The target is a bacterial GYD family protein.

Target sequence: MPTYVTLWKYTRDGLMDMKNTPERYEAVKKIISDAGGKLLSIYGLIGEYDVITIMEMPDEKVAASTVLRICSKGRIVSRTMTALSIDDFLKITKEV

Starting antibody Fv, with heavy (H:) and light (L:) chains each numbered sequentially and target residues left unprefixed: VH: EVQLQQPGPVLVKPGPSVKISCKASGFTDDFYAIHWVKQSHGKSLEWIGLVVAFLGRAYYNQQFKGKATLTVDTSSSTAYMDLNSLTSEDSAVYYCTRVDPDYYGMDVWGTGTTVTVSS VL: QIVLTQSPALMAASPGEKVTITCSVSSSSLNNYLHWYQQKSETSPKPWIYGTSNLASGVPVRFSGSGSGTSYSLTISSMEAEDAATYYCQQGYNSPETFGGGTKLEIK

Structure prediction before any mutation:
């Protein structure tokens, strides 16, 4: 399945409600799995963004719908990138 | 409680296609995925792919691309698998499943449908 | 794809014997998300052990799961007649999902 990297940032409303972070994490795992995806890695960040996720999703439209569903309550915003394995990326660079 | 109900055994001839249903109950909305698994004659299990209900989009194991087509009718909460160009190698038990969000194990299995392709 | 190799393919055990079934994995990237299913004749596989070591609902405490990296096992501390079945290991963390070839466990 295609891999996506998403950088997440809490909104003001998300920061006001940080006590529910464990419950939101469980809900995010369920949303990803219900969309046929897998959460491969997640890290809390220090800096401009607050969380990074690496996930597999069935395709780009499912990935977009899933991210929008996670963001829909206005507590978090995101930037999503398509990712390649380092091996696939290196194969591409050899063909340039 | 999520339950997956499948039809009983089917006997089919080589060449055409067969469509197998998976009636889902216990989901609270259209936001779920149904996986499909093949088990040949009590042997190892092979993952076929999945269909995402709310978008009707499917993702396939490469070895089943062109063989299986996965669809879903959200109005009836029923997923379908079409197997085309049937040969004796398609004779198997076919399961629909749900995957657990925490560990990605198959925590719910359908009742299974035995497909027999006879000459 | 990730290859799962179960050993042995077939075994028998007397009542009260300790049974160990192994699942070898071609990659250590499973993050210990290795699952086991019990299947009896003419029935669907049943979730048995999930996430390496967690017993599914209704599974007797004589069953346990362990392992990490490339080696995982299912253990029965004391074999009972009802434990005769085929056991499959499975991983779903890396796409495509893959299963072991199965271990058929018979009662002596």
């Amino acid at each position: 399945m295609p891999t996506y990297v998403t950088l997440w940032k809490y909104t003001r409303d998300g920061l006001m409600d940080m006590k529910n972070t464990p419950e939101r994490y469980e809900a995010v795992k369920k949303i990803i799995s219900d969309a046929g995806g897998k959460l491969l890695s997640i890290y809390g960040l220090i800096g401009e963004y607050d969380v990074i996720t690496i996930m597999e999703m069935p395709d780009e439209k499912v990935a977009a719908s899933t991210v929008l569903r996670i963001c829909s309550k206005g507590r978090i915003v995101s930037r999503t990138m398509t990712a390649l394995s380092i091996d696939d990326f290196l194969k591409i660079t050899k063909e340039v | 409680e999520v339950q997956l109900q499948q039809p009983g055994p089917v006997l089919v001839k080589p060449g055409p296609s067969v469509k197998i249903s998976c009636k889902a109950s216990g989901f609270t909305d259209d936001f779920y995925a149904i996986h499909w698994v093949k088990q040949s004659h009590g042997k190892s299990l092979e993952w076929i792919g999945l269909v995402v209900a709310f978008l009707g989009r499917a993702y396939y194991n490469q070895q089943f691309k062109g063989k299986a087509t996965l669809t879903v009718d959200t109005s009836s909460s029923t997923a379908y698998m079409d197997l085309n160009s049937l040969t004796s190698e398609d004779s198997a038990v076919y399961y629909c499943t749900r995957v657990d969000p925490d560990y990605y194990g198959m925590d719910v299995w359908g009742t299974g449908t035995t497909v027999t392709v006879s000459s | 794809q990730i290859v799962l190799t179960q050993s042995p393919a077939l075994m028998a055990a007397s009542p009260g014997e300790k049974v160990t079934i192994t699942c070898s994995v071609s990659s250590s990237s499973l993050n210990n998300y290795l699952h086991w299913y019990q299947q009896k004749s003419e029935t669907s596989p049943k979730p048995w052990i999930y996430g390496t070591s967690n017993l599914a609902s209704g599974v007797p405490v004589r069953f346990s799961g362990s392992g990490s990296g490339t080696s995982y096992s299912l253990t029965i501390s004391s074999m009972e007649a009802e434990d005769a079945a085929t056991y499959y290991c499975q991983q779903g963390y890396n796409s495509p999902e893959t299963f072991g070839g199965g271990t058929k466990l018979e009662i002596k």

All structures and binding effects described here were predicted by computation; none was measured in a laboratory.

The first step, L:p.Ser95Asn, left predicted affinity essentially unchanged. In CDR-L3, serine had rested against target Met1. The longer asparagine kept that contact and added hydrogen bonds to Lys38 and Glu56. Such bonds often just replace bonds to water, which may explain the lack of gain. The starting design remained the running best.

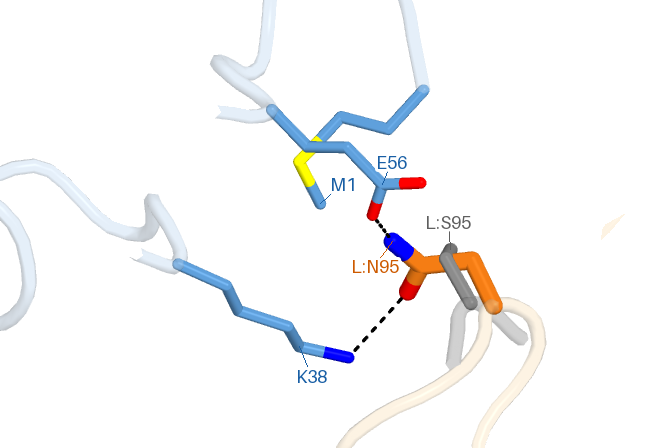
L:p.Ser95Asn near target Met1, Lys38 and Glu56, with the old side chain gray, the new one orange and target residues blue. Dashes in these pictures mark polar contacts in a single prediction; only those that persist from model to model count as bonds in the text.

Combining H:p.Tyr59Arg with L:p.Gly92Glu made the modelled interaction much weaker. The CDR-H2 tyrosine had lain against Met1 and Pro58 and hydrogen-bonded to the Met1 backbone, while the CDR-L3 glycine had bonded to Lys38 through its own backbone. The antibody now bound in a different orientation, with arginine reaching the Ser33 backbone and glutamate pairing with Lys30. Either mutation could have been responsible, and neither was kept.

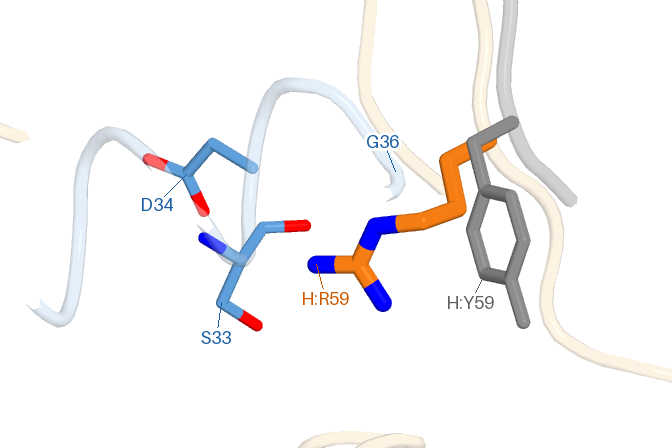
H:p.Tyr59Arg with target Ser33, Asp34 and Gly36, the old binder superimposed on the new pose.

H:p.Asp102Tyr was disfavored by the calculation. This CDR-H3 aspartate had formed a salt bridge with Lys29, despite the nearby negative charge of Glu26. Tyrosine could only lean on Lys29, and the hydrogen bond from the H:Val99 backbone to Ser33 disappeared. Those attractions apparently mattered more than relieving the repulsion.

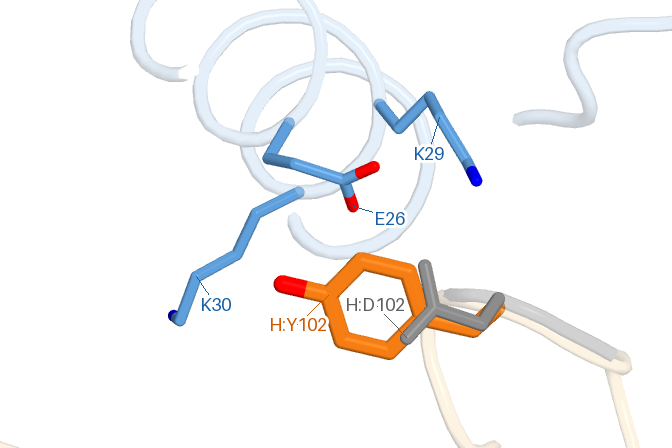
H:p.Asp102Tyr beside target Glu26, Lys29 and Lys30.

With H:p.Val52Leu and L:p.Tyr93Gln together, predicted affinity was far lower. The CDR-H2 valine had fitted against Ala35 and Val62, and the CDR-L3 tyrosine had covered Leu40 and hydrogen-bonded to its backbone. The variant could not be placed reliably on the target, so its contacts were unknown. Crowding by the larger leucine was one possible cause.

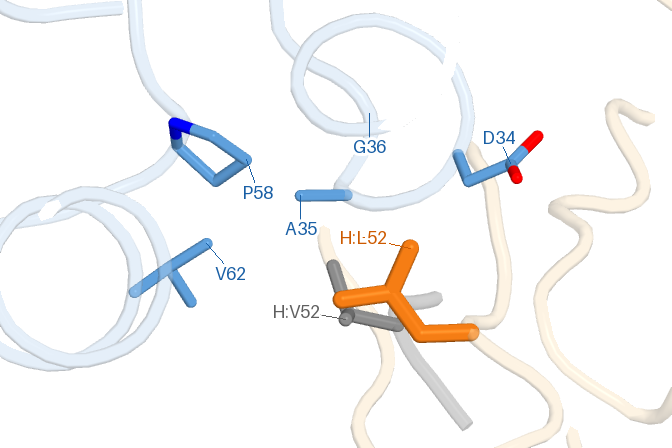
H:p.Val52Leu among target Asp34, Ala35, Gly36, Pro58 and Val62.

The modelled interface improved with H:p.Phe31Arg. In CDR-H1, phenylalanine had touched Ile31, Asp34, Ala35 and Arg69; arginine lay against Arg69 alone, close to a like charge. Elsewhere, L:Asn94 gained a hydrogen bond to Glu56, but H:Val52 lost Val62, H:Phe54 lost Ser65, and L:Tyr93 lost its bond to Leu40. Arginines can stack despite their charges, yet these contacts did not clearly explain the gain. This variant became the running best.

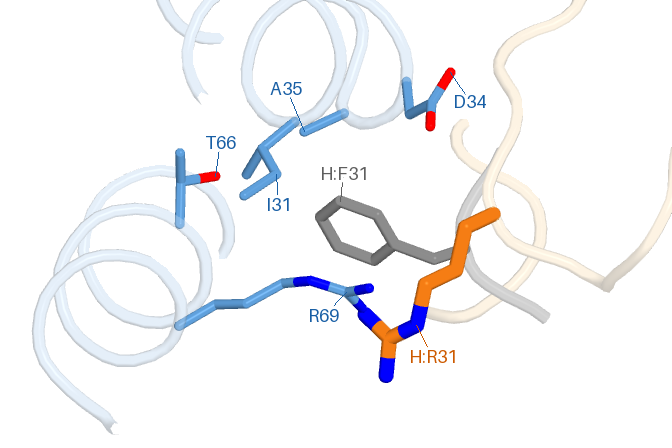
H:p.Phe31Arg with target Ile31, Asp34, Ala35, Thr66 and Arg69.

Pairing H:p.Leu55Ile with L:p.Tyr93Gln made no appreciable difference to predicted affinity. Isoleucine in CDR-H2 met Val62 as leucine had, preserving a hydrophobic contact. L:Tyr93 by now only grazed Lys38, Leu40 and Glu56, and glutamine did the same, suggesting that the ring had become dispensable. The pair was not carried forward.

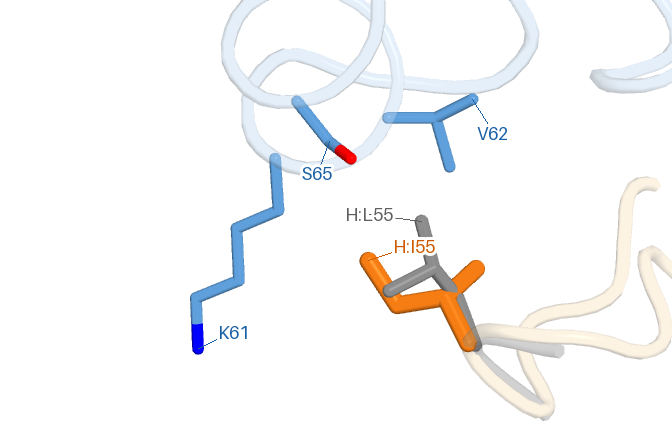
H:p.Leu55Ile near target Lys61, Val62 and Ser65.

H:p.Val52Ile caused the modelled interface to deteriorate sharply. Valine had contacted Ala35, and isoleucine reached Val62 as well, but H:Arg57 no longer lay against Asp59. The extra methyl group may have displaced CDR-H2 from a snug fit. Together with the earlier leucine variant, this suggested little spare room at H:Val52.

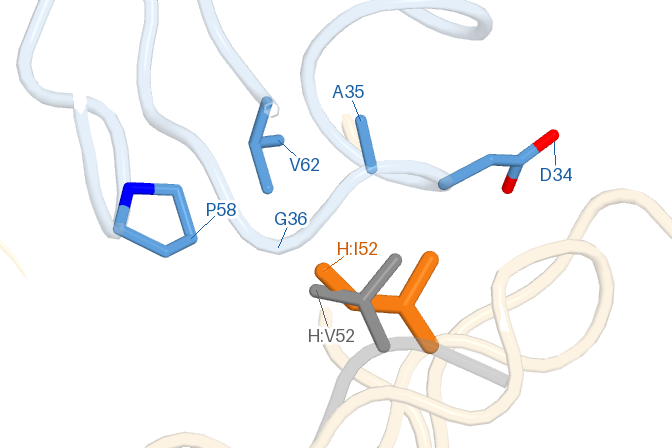
H:p.Val52Ile among target Asp34, Ala35, Gly36, Pro58 and Val62.

The calculation strongly disfavored H:p.Arg31Glu combined with L:p.Tyr33Asn. Glutamate replaced the like-charge pairing at Arg69 with a salt bridge, which looked attractive on paper. However, the CDR-L1 tyrosine had been hydrogen-bonded to the Leu39 backbone, and the shorter asparagine found no lasting partner. The antibody shifted, and L:Asn94 let go of Glu56. Blame could not be divided, but the salt bridge did not rescue the pair.

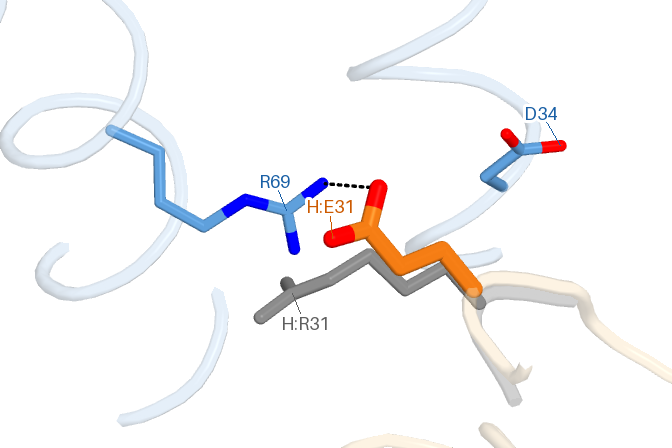
H:p.Arg31Glu beside target Asp34 and Arg69.

After H:p.Leu50Glu, the modelled interaction was much weaker. This CDR-H2 leucine had covered Gly36 and Pro58, loop residues that offer a carboxylate no compensating charge. No dependable binding orientation emerged, plausibly because burying glutamate there would strip it of water for little return.

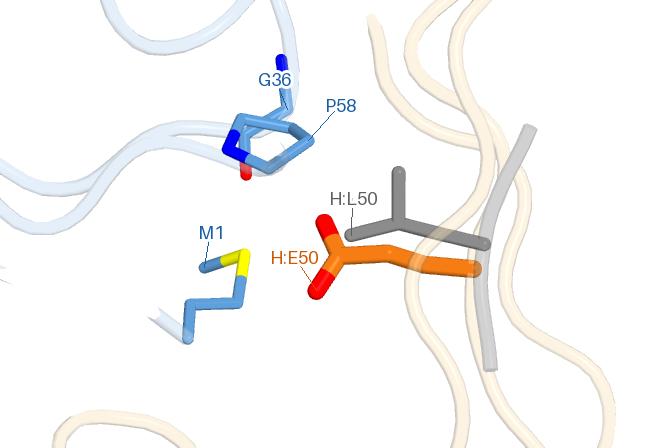
H:p.Leu50Glu with target Met1, Gly36 and Pro58, the variant superimposed on the earlier design's pose.

The next step joined H:p.Asp100Thr to L:p.Tyr93Gln, and predicted affinity was higher. Threonine in CDR-H3 only brushed Ser33, as aspartate had, and glutamine stayed at the fringe of Lys38 and Leu40. The clearer change was next door, where H:Pro101 settled against Lys30 and Ser33. Removing a charge may have let the loop approach that helix, although neither mutation was tested alone. Both entered the running best.

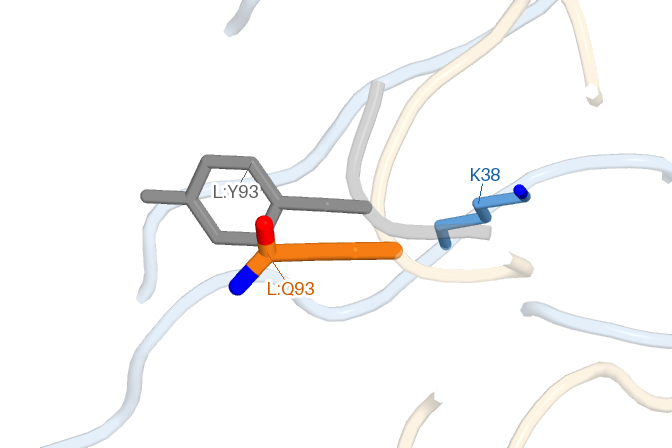
L:p.Tyr93Gln near target Lys38.

Introducing H:p.Leu55Ile alongside L:p.Gly92Asp lowered predicted affinity greatly. Leucine had contacted Val62 and glycine had bonded to Lys38, but the variant's placement was too uncertain to show what survived. Because the isoleucine had been tolerated in an earlier pair, suspicion fell on the aspartate, which added bulk and charge where there had been no side chain.

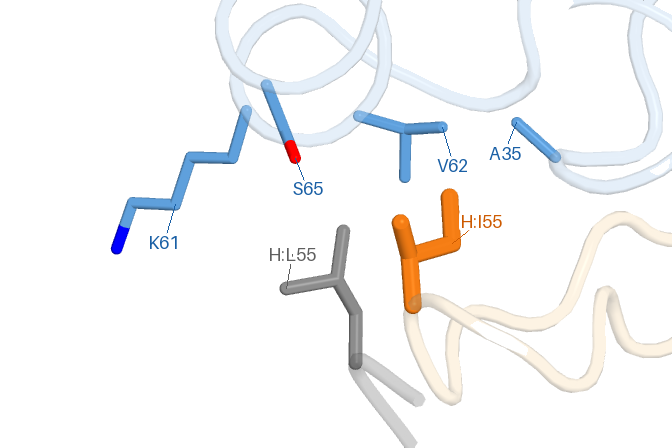
H:p.Leu55Ile with target Ala35, Lys61, Val62 and Ser65, the variant superimposed on the earlier design's pose.

The modelled interface deteriorated markedly with H:p.Arg57Tyr. The CDR-H2 arginine had stretched along Asp59, Lys61 and Val62, forming a salt bridge with Asp59 despite the neighboring lysine. Tyrosine still touched Asp59 and Val62, but offered Asp59 only a neutral hydrogen bond, probably a poor substitute. The backbone-to-backbone bond between H:Ala33 and Asp34 also vanished.

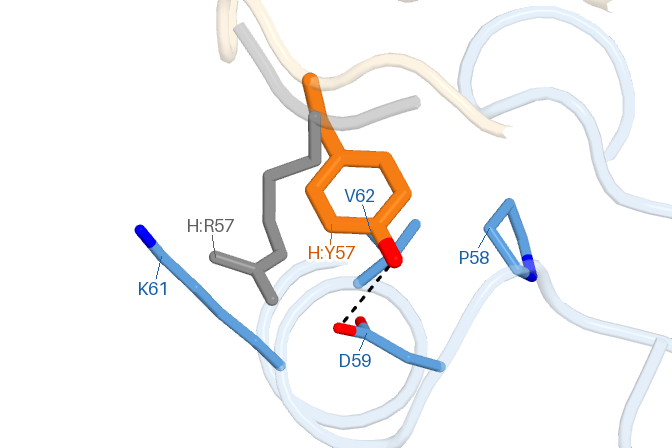
H:p.Arg57Tyr near target Pro58, Asp59, Lys61 and Val62.

H:p.Arg31Ala gave lower predicted affinity. Alanine removed the like-charge pairing with Arg69, but was too short to do more than skim that residue and Asp34. Arginine's contact with Arg69 therefore seemed to be worth its electrostatic cost. Size alone was not the explanation, since bulky phenylalanine had also done less well than arginine.

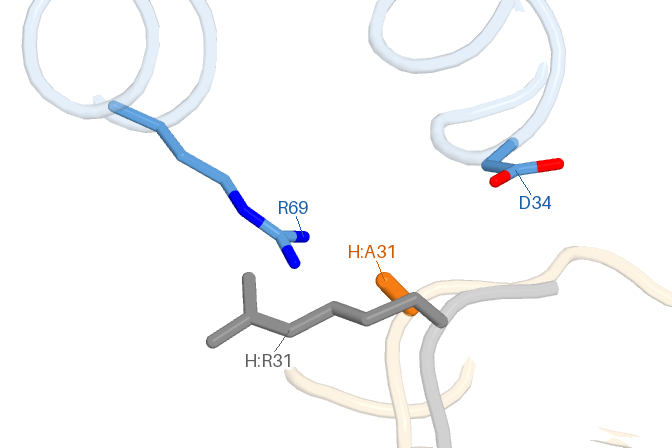
H:p.Arg31Ala beside target Asp34 and Arg69.

H:p.Arg57Phe was heavily disfavored by the calculation. The ring lay against Pro58, Asp59 and Val62, but could form neither a salt bridge nor a hydrogen bond with the Asp59 carboxylate. Both aromatic replacements had now fared badly while retaining surface contact, pointing to the positive charge as arginine's likely contribution.

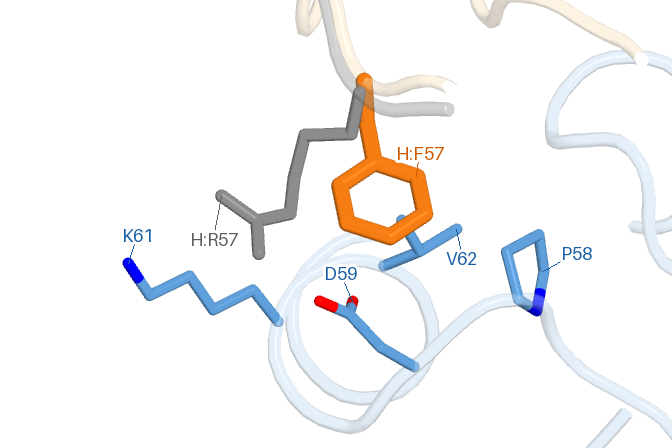
H:p.Arg57Phe near target Pro58, Asp59, Lys61 and Val62.

With H:p.Leu55Thr, the modelled interaction became far weaker. The smaller, more polar threonine lost leucine's hold on Val62. H:Arg57 eased away from Asp59 and Lys61, the bond between H:Ala33 and Asp34 broke, and H:Asp29 came close to the similarly charged Asp34. A new hydrogen bond from L:Ser95 to Glu56 did not compensate. Hydrophobic bulk here, which isoleucine had also supplied, appeared to steady the surrounding contacts.

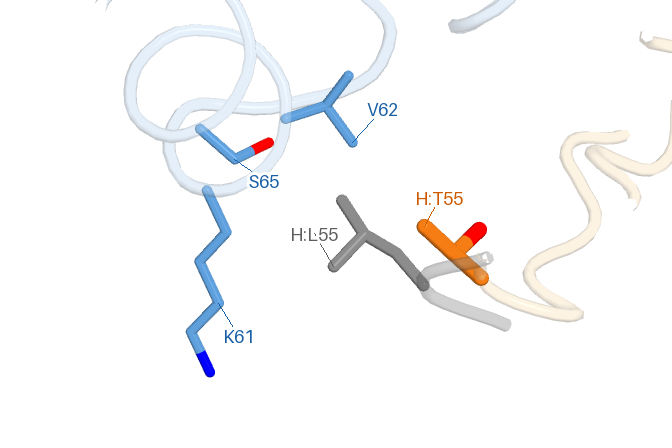
H:p.Leu55Thr near target Lys61, Val62 and Ser65.

Predicted affinity fell steeply with L:p.Gly92Asn. The backbone hydrogen bond to Lys38 persisted, but the antibody moved: L:Asn94 and L:Ser95 lost their bonds to Glu56, and L:Ser95 left Met1. This mutation isolated a position that the earlier glutamate and aspartate variants had changed only in pairs. Even a neutral side chain was costly, suggesting that CDR-L3 needed glycine's small size or backbone freedom.

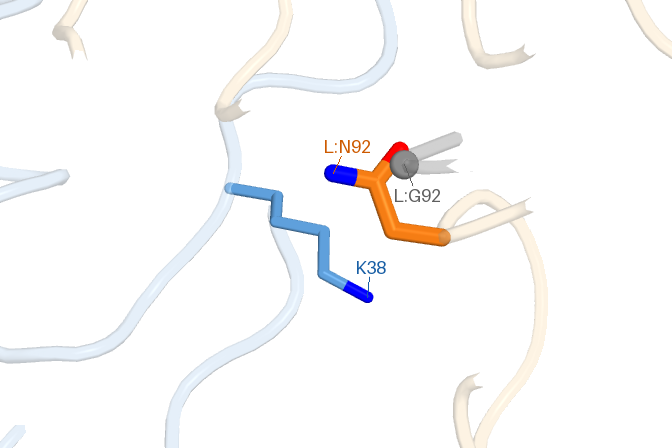
L:p.Gly92Asn beside target Lys38.

The calculation was largely indifferent to L:p.Tyr33Lys. In the running best, this CDR-L1 tyrosine made only glancing contact with Leu39, and lysine made no persistent contact with the target. There was apparently little to lose at this position by then, and tyrosine was retained.

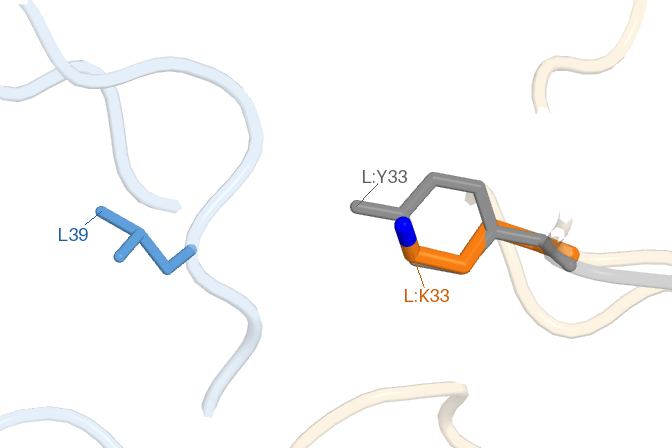
L:p.Tyr33Lys near target Leu39.

Combining H:p.Pro101Asn with H:p.Tyr104Leu made the modelled interface deteriorate severely. In CDR-H3, proline had rested on Lys30 and Ser33, while tyrosine had lain along Lys38 and hydrogen-bonded to the Leu39 backbone. The variant had no trustworthy placement. Asparagine would loosen the loop and leucine lacks the hydroxyl, so either could have contributed. Neither was adopted.

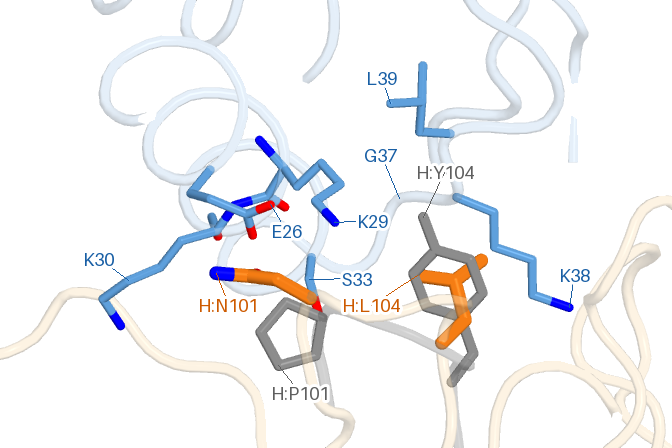
H:p.Pro101Asn and H:p.Tyr104Leu with target Glu26, Lys29, Lys30, Ser33, Gly37, Lys38 and Leu39.

The best design overall carried H:p.Phe31Arg, H:p.Asp100Thr and L:p.Tyr93Gln. Its predicted affinity was higher than that of the starting antibody, and its interface was modelled with confidence.

Final sequence: VH: EVQLQQPGPVLVKPGPSVKISCKASGFTDDRYAIHWVKQSHGKSLEWIGLVVAFLGRAYYNQQFKGKATLTVDTSSSTAYMDLNSLTSEDSAVYYCTRVTPDYYGMDVWGTGTTVTVSS VL: QIVLTQSPALMAASPGEKVTITCSVSSSSLNNYLHWYQQKSETSPKPWIYGTSNLASGVPVRFSGSGSGTSYSLTISSMEAEDAATYYCQQGQNSPETFGGGTKLEIK

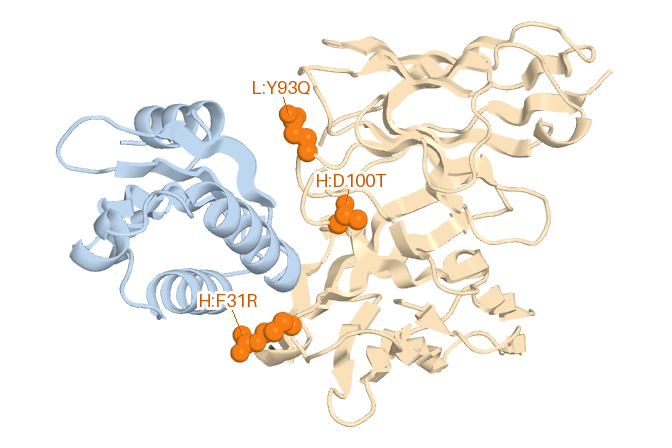
The whole final complex, with the target pale blue, the binder pale orange and the side chains that differ from the start as orange spheres.

For this target, the predictions favor a closely fitted hydrophobic CDR-H2: H:Leu50 over Gly36, the compact H:Val52 against Ala35, and leucine or possibly isoleucine at H:55 against Val62. Around that patch, they favor H:Arg57 paired with Asp59, H:Asp102 paired with Lys29, and H:Arg31 lying against Arg69. In the light chain, they favor keeping L:Gly92 next to Lys38, with polar L:Asn94 and L:Ser95 reaching Glu56.

The best model also joins L:Glu97 to Lys38 and the H:Ala33 backbone to Asp34, though neither position was varied. H:Tyr59 on Met1 and Pro58, H:Pro101 on Lys30 and Ser33, and H:Tyr104 on Lys38 and Leu39 look worth preserving, but were changed only in pairs. The same caution applies to the favored combination of neutral H:Thr100 and L:Gln93.

The calculations argue against putting charge or small polar residues in the hydrophobic patch, enlarging H:Val52 or L:Gly92, and trading the salt bridges for aromatic rings. An added hydrogen bond or salt bridge was no guarantee of higher predicted affinity, particularly when the antibody shifted and gave up contacts elsewhere.